# Antibody Fv substitutions against MTBMA_c00490

The binder covers two helical stretches and their neighboring loops on MTBMA_c00490, an uncharacterized protein of Methanothermobacter marburgensis. This surface mixes glutamates, leucines, small polar residues and a loop histidine.

Target sequence: MEVFDMKSFLGDEVIVRQSSGYSCGPAALATVLRNLGVHCSEAELAELAGTDESGTTMYGLILAATSKGVSARGVRMEISDLRRNHIAFVRYGDTAHYTVVLSVDDRNITLADPAMGRIRIRRDIFSKIFTGNVLVVEREED

Starting Fv: VH: QVQLVQSGAEVKKPGASVKVSCKASGYTFTRILMHWVRQAPGQGLEWMGYIFIKNGKTKYNEKFKGKATMTSDTSASTAYMELSSLRSDDTAVYYCARKSTTSGGLAYWGQGTTVTVSS VL: DIVMTQSPSTLSASVGDRVTITCKASQSDSDQLAWYQQKPGKAPKLLISDASTLQSGVPSRFSGSGSGTEFTLTISSLQPDDFATYFCQQTYILTLTFGQGTKLEIK

A model of the two together, with the target as the first chain:
């Protein structure tokens, strides 16, 4: 029995894992779009976003999201502003990365991470890598 | 509610060109890719390419590079596909089509435009 | 590009029969496969997306299955309205390639 029917209808979390070391942007966007009921694949989003070996710009992700009929914008936020389905831009060392927020509580942030899957990280650790830049995606009526 | 209405049938001589139109309604025209598909008589469906209306970016099936040119007029909510240097094997039905936001396939199709190339 | 190979090219069957059409992808397309029905003189009609998701208004006798490189369309009990040509299409990448088609004919 395929689990597809139950998870698909309930809008349960789907975590799209990145297929390469530089596809975290498209994978993060795919996770959010699927959680919003928008059909997509990492591969098509990567093409639309202009993903290459140096990664993906937030502008590219906005264009890709727009081509799927949703709105998207880049916003600066504090950790306390983060909500489910926000795509956070993080940086550690020379590595830039996109990751999806699932929840934020007093001490921890739970992420649907393109590289590591579902993970839980302390807020004080996350604050050291969070750039403040967030991609917000919202389904529009169309 | 989404509708794609294509221009009427065309009869052309070899060497001419033709421009097929696809007028869109019922959605925000600039926000979705428009695909073009051809079907020669008695043959299967061939994907020709897409245009992303918002920025004009195109991608063509290699078979149709140099043959087809896809453009749009956002003020008229209309996509166009021009075929140049027509030959008899360009005789086909040409469709515009787009995906829905909730499915992976082409959910919305124009009615098709028959282009006949004969001497 | 992902090449789609569809079989059989022609299928003869009677009303009430169970029929199965197969589509193979040259490389994995995950579950990103669509099935279409086309009647003469008409645009294709989307039946199934994402390998197994029935589109609104499509009878429940149609079903799809598969993932990766091999996919099937099944009609559990063939009706007169089902005689048509069927196409598969990969939708994983934006080069939206189609299978060659299967003409389903009355026996």
């Amino acid at each position: 029995m395929e689990v597809f029917d139950m998870k698909s209808f309930l809008g349960d979390e789907v975590i799209v894992r990145q297929s390469s070391g530089y596809s975290c942007g498209p994978a993060a966007l795919a996770t959010v779009l699927r959680n919003l009921g928008v059909h997509c694949s990492e591969a098509e989003l990567a093409e639309l976003a202009g993903t290459d070996e140096s990664g993906t710009t937030m502008y590219g992700l906005i264009l890709a999201a727009t081509s799927k009929g949703v709105s998207a914008r880049g916003v600066r936020m504090e950790i306390s502003d983060l909500r489910r389905n926000h795509i956070a831009f993080v940086r550690y060392g020379d590595t830039a990365h996109y990751t999806v927020v699932l929840s934020v509580d007093d001490r921890n942030i739970t992420l649907a991470d393109p590289a590591m899957g579902r993970i839980r990280i302390r807020r004080d650790i996350f604050s050291k890598i969070f750039t403040g830049n967030v991609l917000v995606v919202e389904r529009e009526e169309d | 509610q989404v509708q794609l209405v294509q221009s009427g049938a065309e009869v052309k001589k070899p060497g001419a060109s033709v421009k097929v139109s696809c007028k869109a309604s019922g959605y925000t025209f600039t926000r979705i890719l428009m695909h073009w598909v051809r079907q020669a008589p008695g043959q299967g469906l061939e994907w020709m390419g897409y245009i992303f209306i918002k920025n004009g970016k195109t991608k063509y099936n290699e078979k149709f590079k140099g043959k087809a040119t896809m453009t749009s007029d956002t003020s008229a909510s209309t996509a166009y596909m021009e075929l140049s240097s027509l030959r008899s094997d360009d005789t086909a039905v040409y469709y515009c089509a787009r995906k829905s936001t909730t499915s992976g396939g082409l959910a919305y199709w124009g009615q098709g435009t028959t282009v006949t190339v004969s001497s | 590009d992902i090449v789609m190979t569809q079989s059989p090219s022609t299928l003869s069957a009677s009303v009430g029969d169970r029929v199965t059409i197969t589509c193979k992808a040259s490389q994995s397309d995950s579950d990103q496969l669509a099935w279409y029905q086309q009647k003469p003189g008409k645009a294709p009609k989307l039946l199934i997306s994402d390998a197994s998701t029935l589109q609104s208004g499509v009878p429940s006798r149609f079903s799809g299955s598969g993932s990766g490189t091999e996919f099937t369309l099944t009609i559990s009990s063939l009706q007169p309205d089902d005689f048509a040509t069927y196409f598969c299409q990969q939708t994983y990448i934006l080069t939206l390639t189609f299978g060659q088609g299967t003409k389903l004919e009355i026996k």

Every structure here is predicted and every binding outcome computed, with nothing measured. Binder residues carry H: (heavy chain) or L: (light chain), and target residues have no prefix. Numbering is sequential along each chain. The baseline is the best design so far.

1. H:glycine 104 to methionine replaces a CDR-H3 residue that only grazes His39. The predicted affinity falls far below the baseline. The model cannot place this variant with confidence, so contacts offer no explanation, though the loop may need glycine's small size or flexibility.

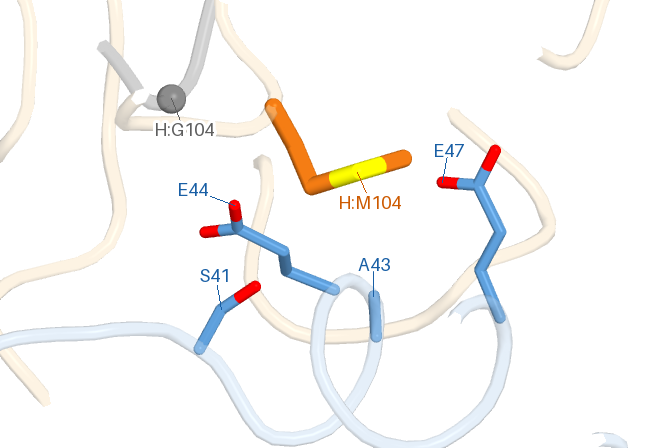
H:glycine 104 to methionine near Ser41, Ala43, Glu44 and Glu47, with the old binder overlaid on the new pose (old side chain gray, new orange, target blue). Here and below, any dashes link polar atoms that lie close in one sampled model; the text goes by what most predictions agree on, which may be fewer bonds.

2. L:glutamine 32 to serine shortens a CDR-L1 side chain that hydrogen-bonds to His39. Placed in the baseline, it shifts predicted binding unfavorably. Serine hardly reaches His39, and H:Lys57 loses its bond to the Glu47 backbone. New contacts from CDR-H1 apparently do not compensate.

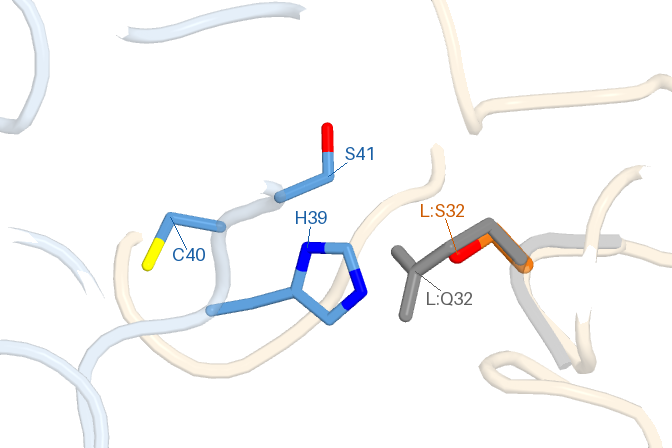
L:glutamine 32 to serine, with His39, Cys40 and Ser41.

3. H:arginine 31 to threonine changes a CDR-H1 residue that forms a salt bridge with Glu140. Modelled binding improves slightly, and this variant becomes the baseline. Threonine rests against Thr66, which suggests that local packing can stand in for the charge pair.

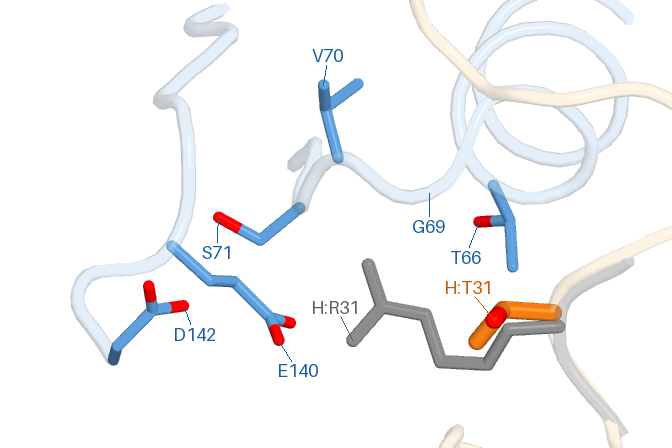
H:arginine 31 to threonine, with Thr66, Gly69 and Glu140.

4. H:isoleucine 32 to histidine alters the next CDR-H1 residue, which lightly brushes Ser67, Lys68 and Gly69. Applied to the baseline, it strongly favors predicted binding and is carried forward. Histidine itself makes little contact, but H:Thr31 gains a backbone-to-backbone hydrogen bond with Gly69, and H:Thr101 packs against Val38. L:Gln32 trades its hydrogen bond to His39 for packing. The benefit is probably indirect, through better seating of the neighboring loops.

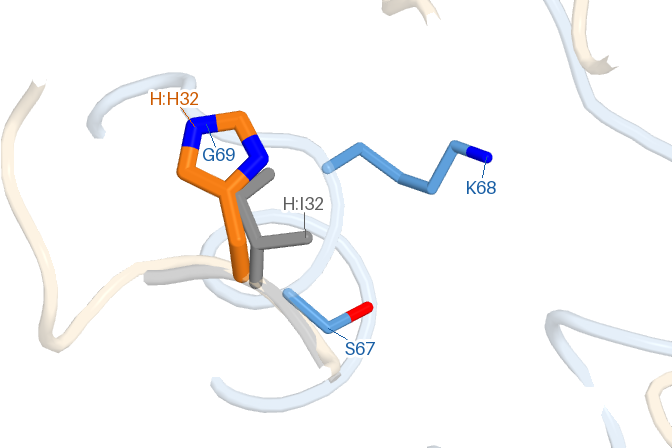
H:isoleucine 32 to histidine, with Ser67, Lys68 and Gly69.

5. L:tyrosine 92 to aspartate replaces a CDR-L3 residue that lies against Ser41 and Ala43 and bonds to Ser41 through its backbone. Per the model, recognition of the target is severely impaired. Aspartate holds no stable contact, and L:Gln32 loses a hydrogen bond to the Cys40 backbone. A short acid probably cannot replace the ring's packing and may be repelled by nearby glutamates.

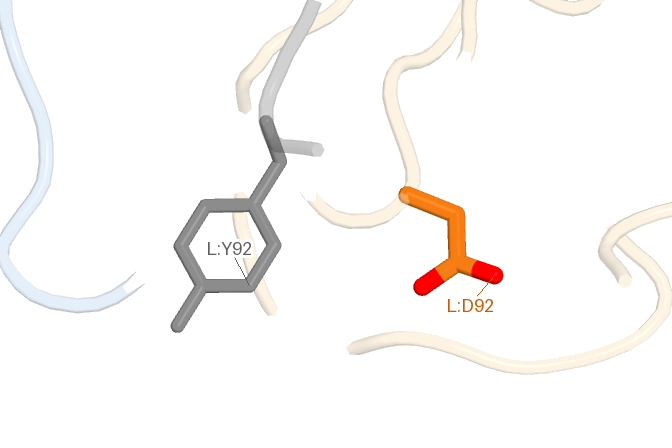
L:tyrosine 92 to aspartate, with the old binder overlaid on the new pose and no target residue near enough to draw.

6. L:glutamine 32 to histidine changes a residue that now packs against His39 and bonds to the Cys40 backbone. Computed affinity shows no real departure from the baseline, so glutamine stays. Histidine hydrogen-bonds to Arg34 and His39 and packs against His39 and Ser41, while L:Tyr92 loses contact with Ala43. Gains and losses may cancel.

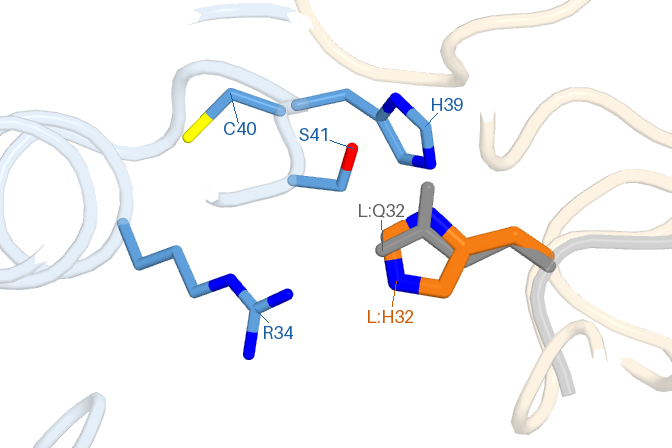
L:glutamine 32 to histidine, with Arg34, His39, Cys40 and Ser41.

7. H:threonine 31 to arginine comes with L:glutamine 32 to serine. The threonine touches Thr66 and the Gly69 backbone, and the glutamine touches His39 and Cys40. Together the substitutions leave predicted binding about where it was, and neither is kept. Arginine adds packing against Gly69 and Ser71, and serine hydrogen-bonds to His39, but the salt bridge from H:Lys99 to Glu44 is lost. The separate effects cannot be resolved.

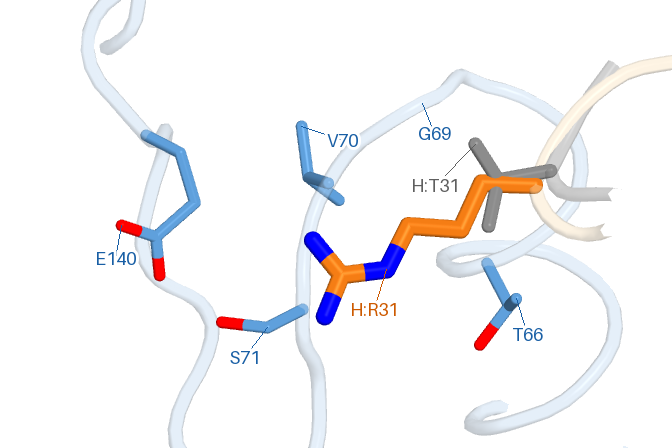
H:threonine 31 to arginine, with Thr66, Gly69 and Ser71.

8. H:threonine 31 to glutamine lengthens the residue that meets Thr66 and bonds to Gly69. Predicted binding suffers. Glutamine keeps the Gly69 bond and reaches the Val70 backbone, but it leaves Thr66, and L:Gln32 exchanges its His39 packing for a hydrogen bond. The lost packing may outweigh the new polar contacts.

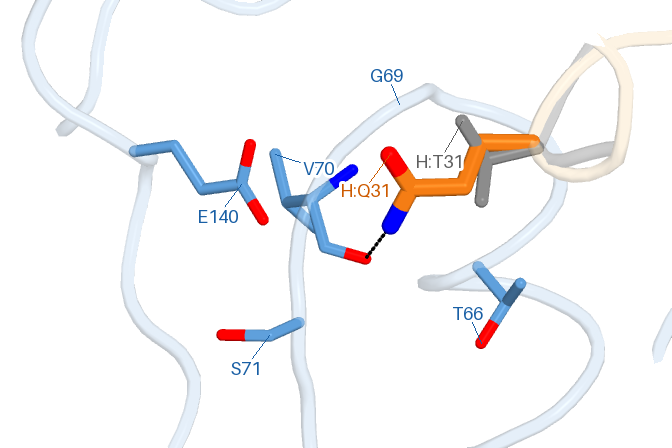
H:threonine 31 to glutamine, with Thr66, Gly69 and Val70.

9. H:threonine 31 to arginine is paired with H:lysine 54 to leucine in CDR-H2. Both old residues contact Thr66, and the threonine also bonds to Gly69. Applied to the baseline, the pair slightly favors modelled binding, and both are carried forward. Arginine keeps the backbone bond and spreads over Thr66, Gly69 and Ser71, while leucine stays on Thr66. Broader packing and a nonpolar partner for the Thr66 methyl group may help, but neither substitution can be credited alone.

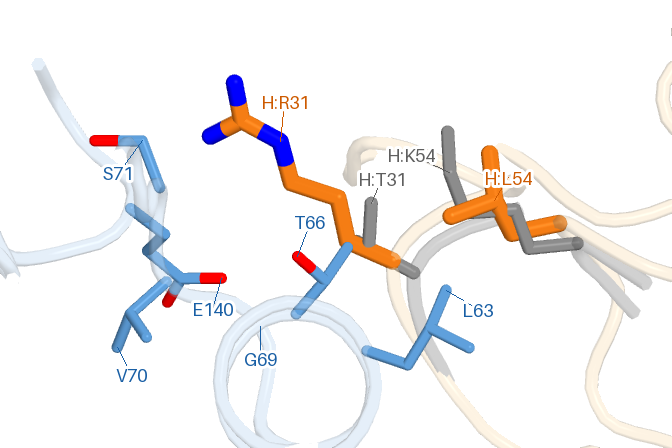
H:threonine 31 to arginine and H:lysine 54 to leucine, with Leu63, Thr66, Gly69 and Ser71.

10. H:lysine 59 to histidine replaces a CDR-H2 residue that lies along Glu47 and forms a salt bridge with it. Per the model, recognition is greatly impaired. No reliable binding pose emerges. Histidine is shorter and mostly neutral, so it probably cannot maintain the charge pair.

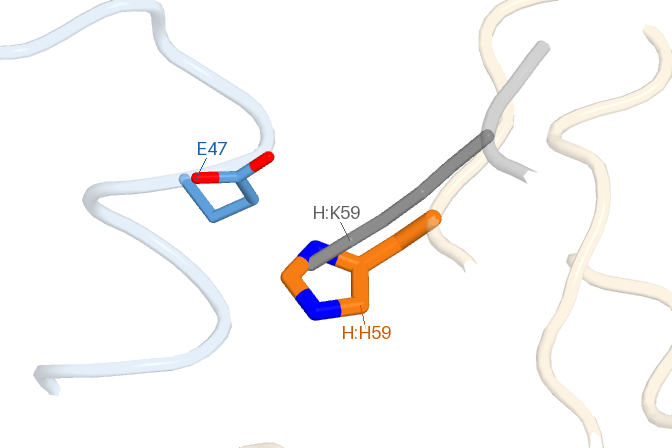
H:lysine 59 to histidine, with Glu47.

11. H:lysine 59 to arginine changes the same partner of Glu47. Predicted affinity stays about level with the baseline, which keeps lysine. Arginine preserves both the packing and the salt bridge. Together with variant 10, this suggests that the position needs length and positive charge.

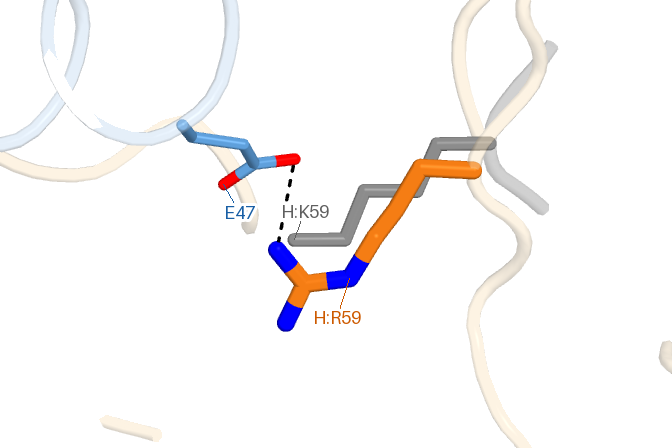
H:lysine 59 to arginine, with Glu47.

12. H:arginine 31 to proline replaces the residue that covers Thr66, Gly69 and Ser71 and bonds to the Gly69 backbone. Placed in the baseline, it shifts computed binding sharply for the worse. Proline still touches Thr66, but its backbone bond goes to Ser67, and the contacts of H:Phe52 with Thr66 and H:Thr101 with Val38 disappear. Its rigid ring probably reshapes the loop and disturbs its neighbors.

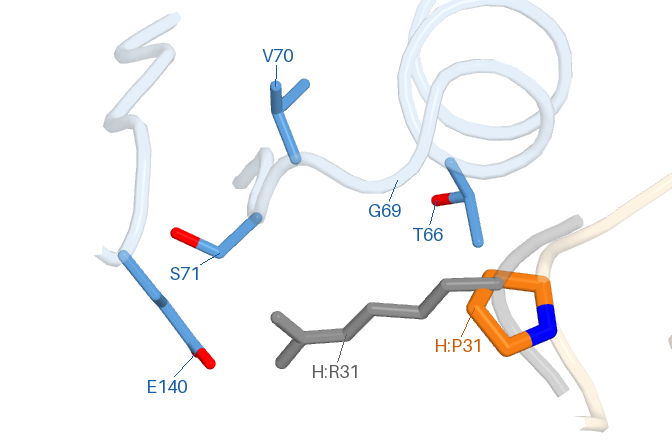
H:arginine 31 to proline, with Thr66, Gly69 and Ser71.

13. H:serine 103 to histidine enlarges a CDR-H3 residue whose backbone hydrogen-bonds to His39. Modelled binding suffers. Histidine only skims His39, which bonds to H:Gly104 and L:Gln32 instead, and packing is lost at Leu48, Thr66 and Ser71. The extra bulk may nudge the heavy chain out of position.

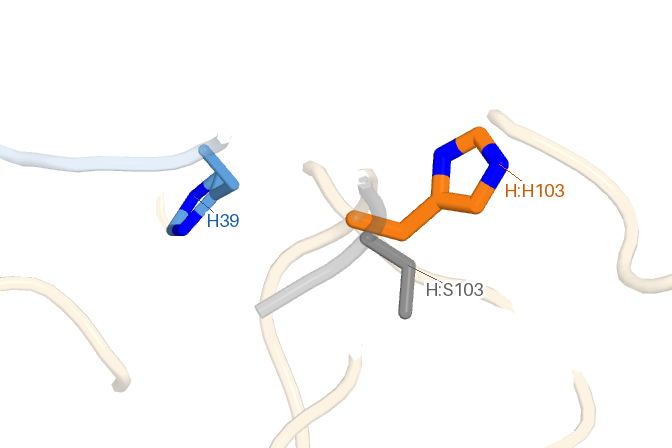
H:serine 103 to histidine, with His39.

14. H:serine 103 to glutamine comes with L:leucine 94 to phenylalanine. The serine backbone bonds to His39, and the CDR-L3 leucine sits among Glu44, Glu47 and Leu48. Applied to the baseline, the pair strongly disfavors predicted binding. The pose is too uncertain to assign contacts. Either larger side chain could crowd the interface, and this variant does not show which is responsible.

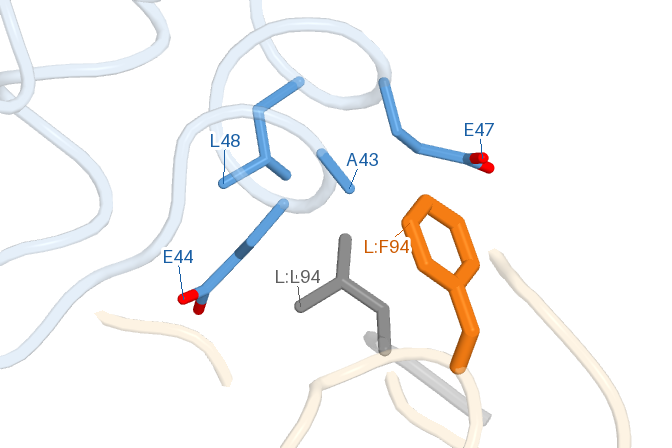
L:leucine 94 to phenylalanine, with Ala43, Glu44, Glu47 and Leu48.

15. H:threonine 101 to leucine changes a CDR-H3 residue that packs against Val38 and pairs backbone to backbone with His39. Per the model, it probably impairs recognition and is not kept. The backbone bond survives, but the Val38 contact does not. Threonine's compact, beta-branched shape may fit here better than a longer hydrophobic side chain.

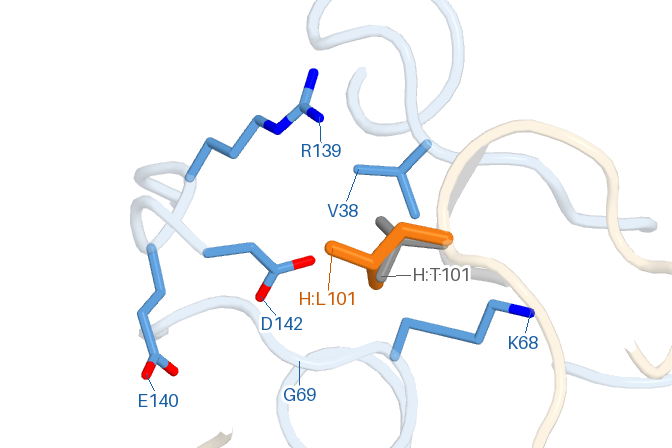
H:threonine 101 to leucine, with Val38, Lys68, Arg139 and Glu140.

The best design overall is variant 9, which differs from the start by H:isoleucine 32 to histidine and H:lysine 54 to leucine. It is predicted to bind far better than the start, and its interface is modelled with confidence.

Final Fv: VH: QVQLVQSGAEVKKPGASVKVSCKASGYTFTRHLMHWVRQAPGQGLEWMGYIFILNGKTKYNEKFKGKATMTSDTSASTAYMELSSLRSDDTAVYYCARKSTTSGGLAYWGQGTTVTVSS VL: DIVMTQSPSTLSASVGDRVTITCKASQSDSDQLAWYQQKPGKAPKLLISDASTLQSGVPSRFSGSGSGTEFTLTISSLQPDDFATYFCQQTYILTLTFGQGTKLEIK

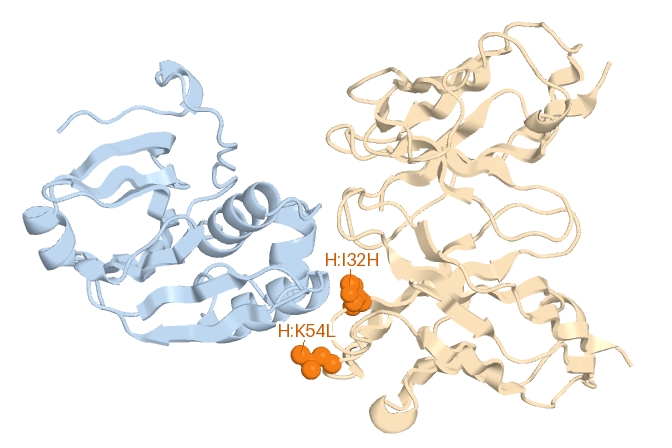
The final complex, with the target pale blue, the binder pale orange and the side chains that differ from the start as orange spheres.

## What the predictions favor

Along the acidic helix, the predictions favor a long, positive side chain at H:59 facing Glu47, either lysine or arginine. H:Tyr50 and H:Lys57 also bond to Glu47, H:Lys99 pairs with Glu44, and H:Leu33 and L:Leu94 cover Leu48, though none of these is varied alone. Beside them, Ser41 and Ala43 are better served by the ring of L:Tyr92 than by a short acid.

Around Thr66 and Gly69, histidine at H:32 gives the largest predicted gain despite little direct contact. H:Phe52 and H:Leu54 supply nonpolar packing. Arginine and threonine both suit H:31, where they can touch Thr66 while bonding to the Gly69 backbone.

At the His39 loop, the predictions favor small CDR-H3 residues, namely H:Ser103, H:Gly104 and probably H:Thr101. L:Asp50 and either glutamine or histidine at L:32 provide polar partners. The predictions argue against added bulk in this part of CDR-H3, proline or glutamine at H:31, histidine at H:59 and aspartate at L:92, and serine at L:32 shows no advantage.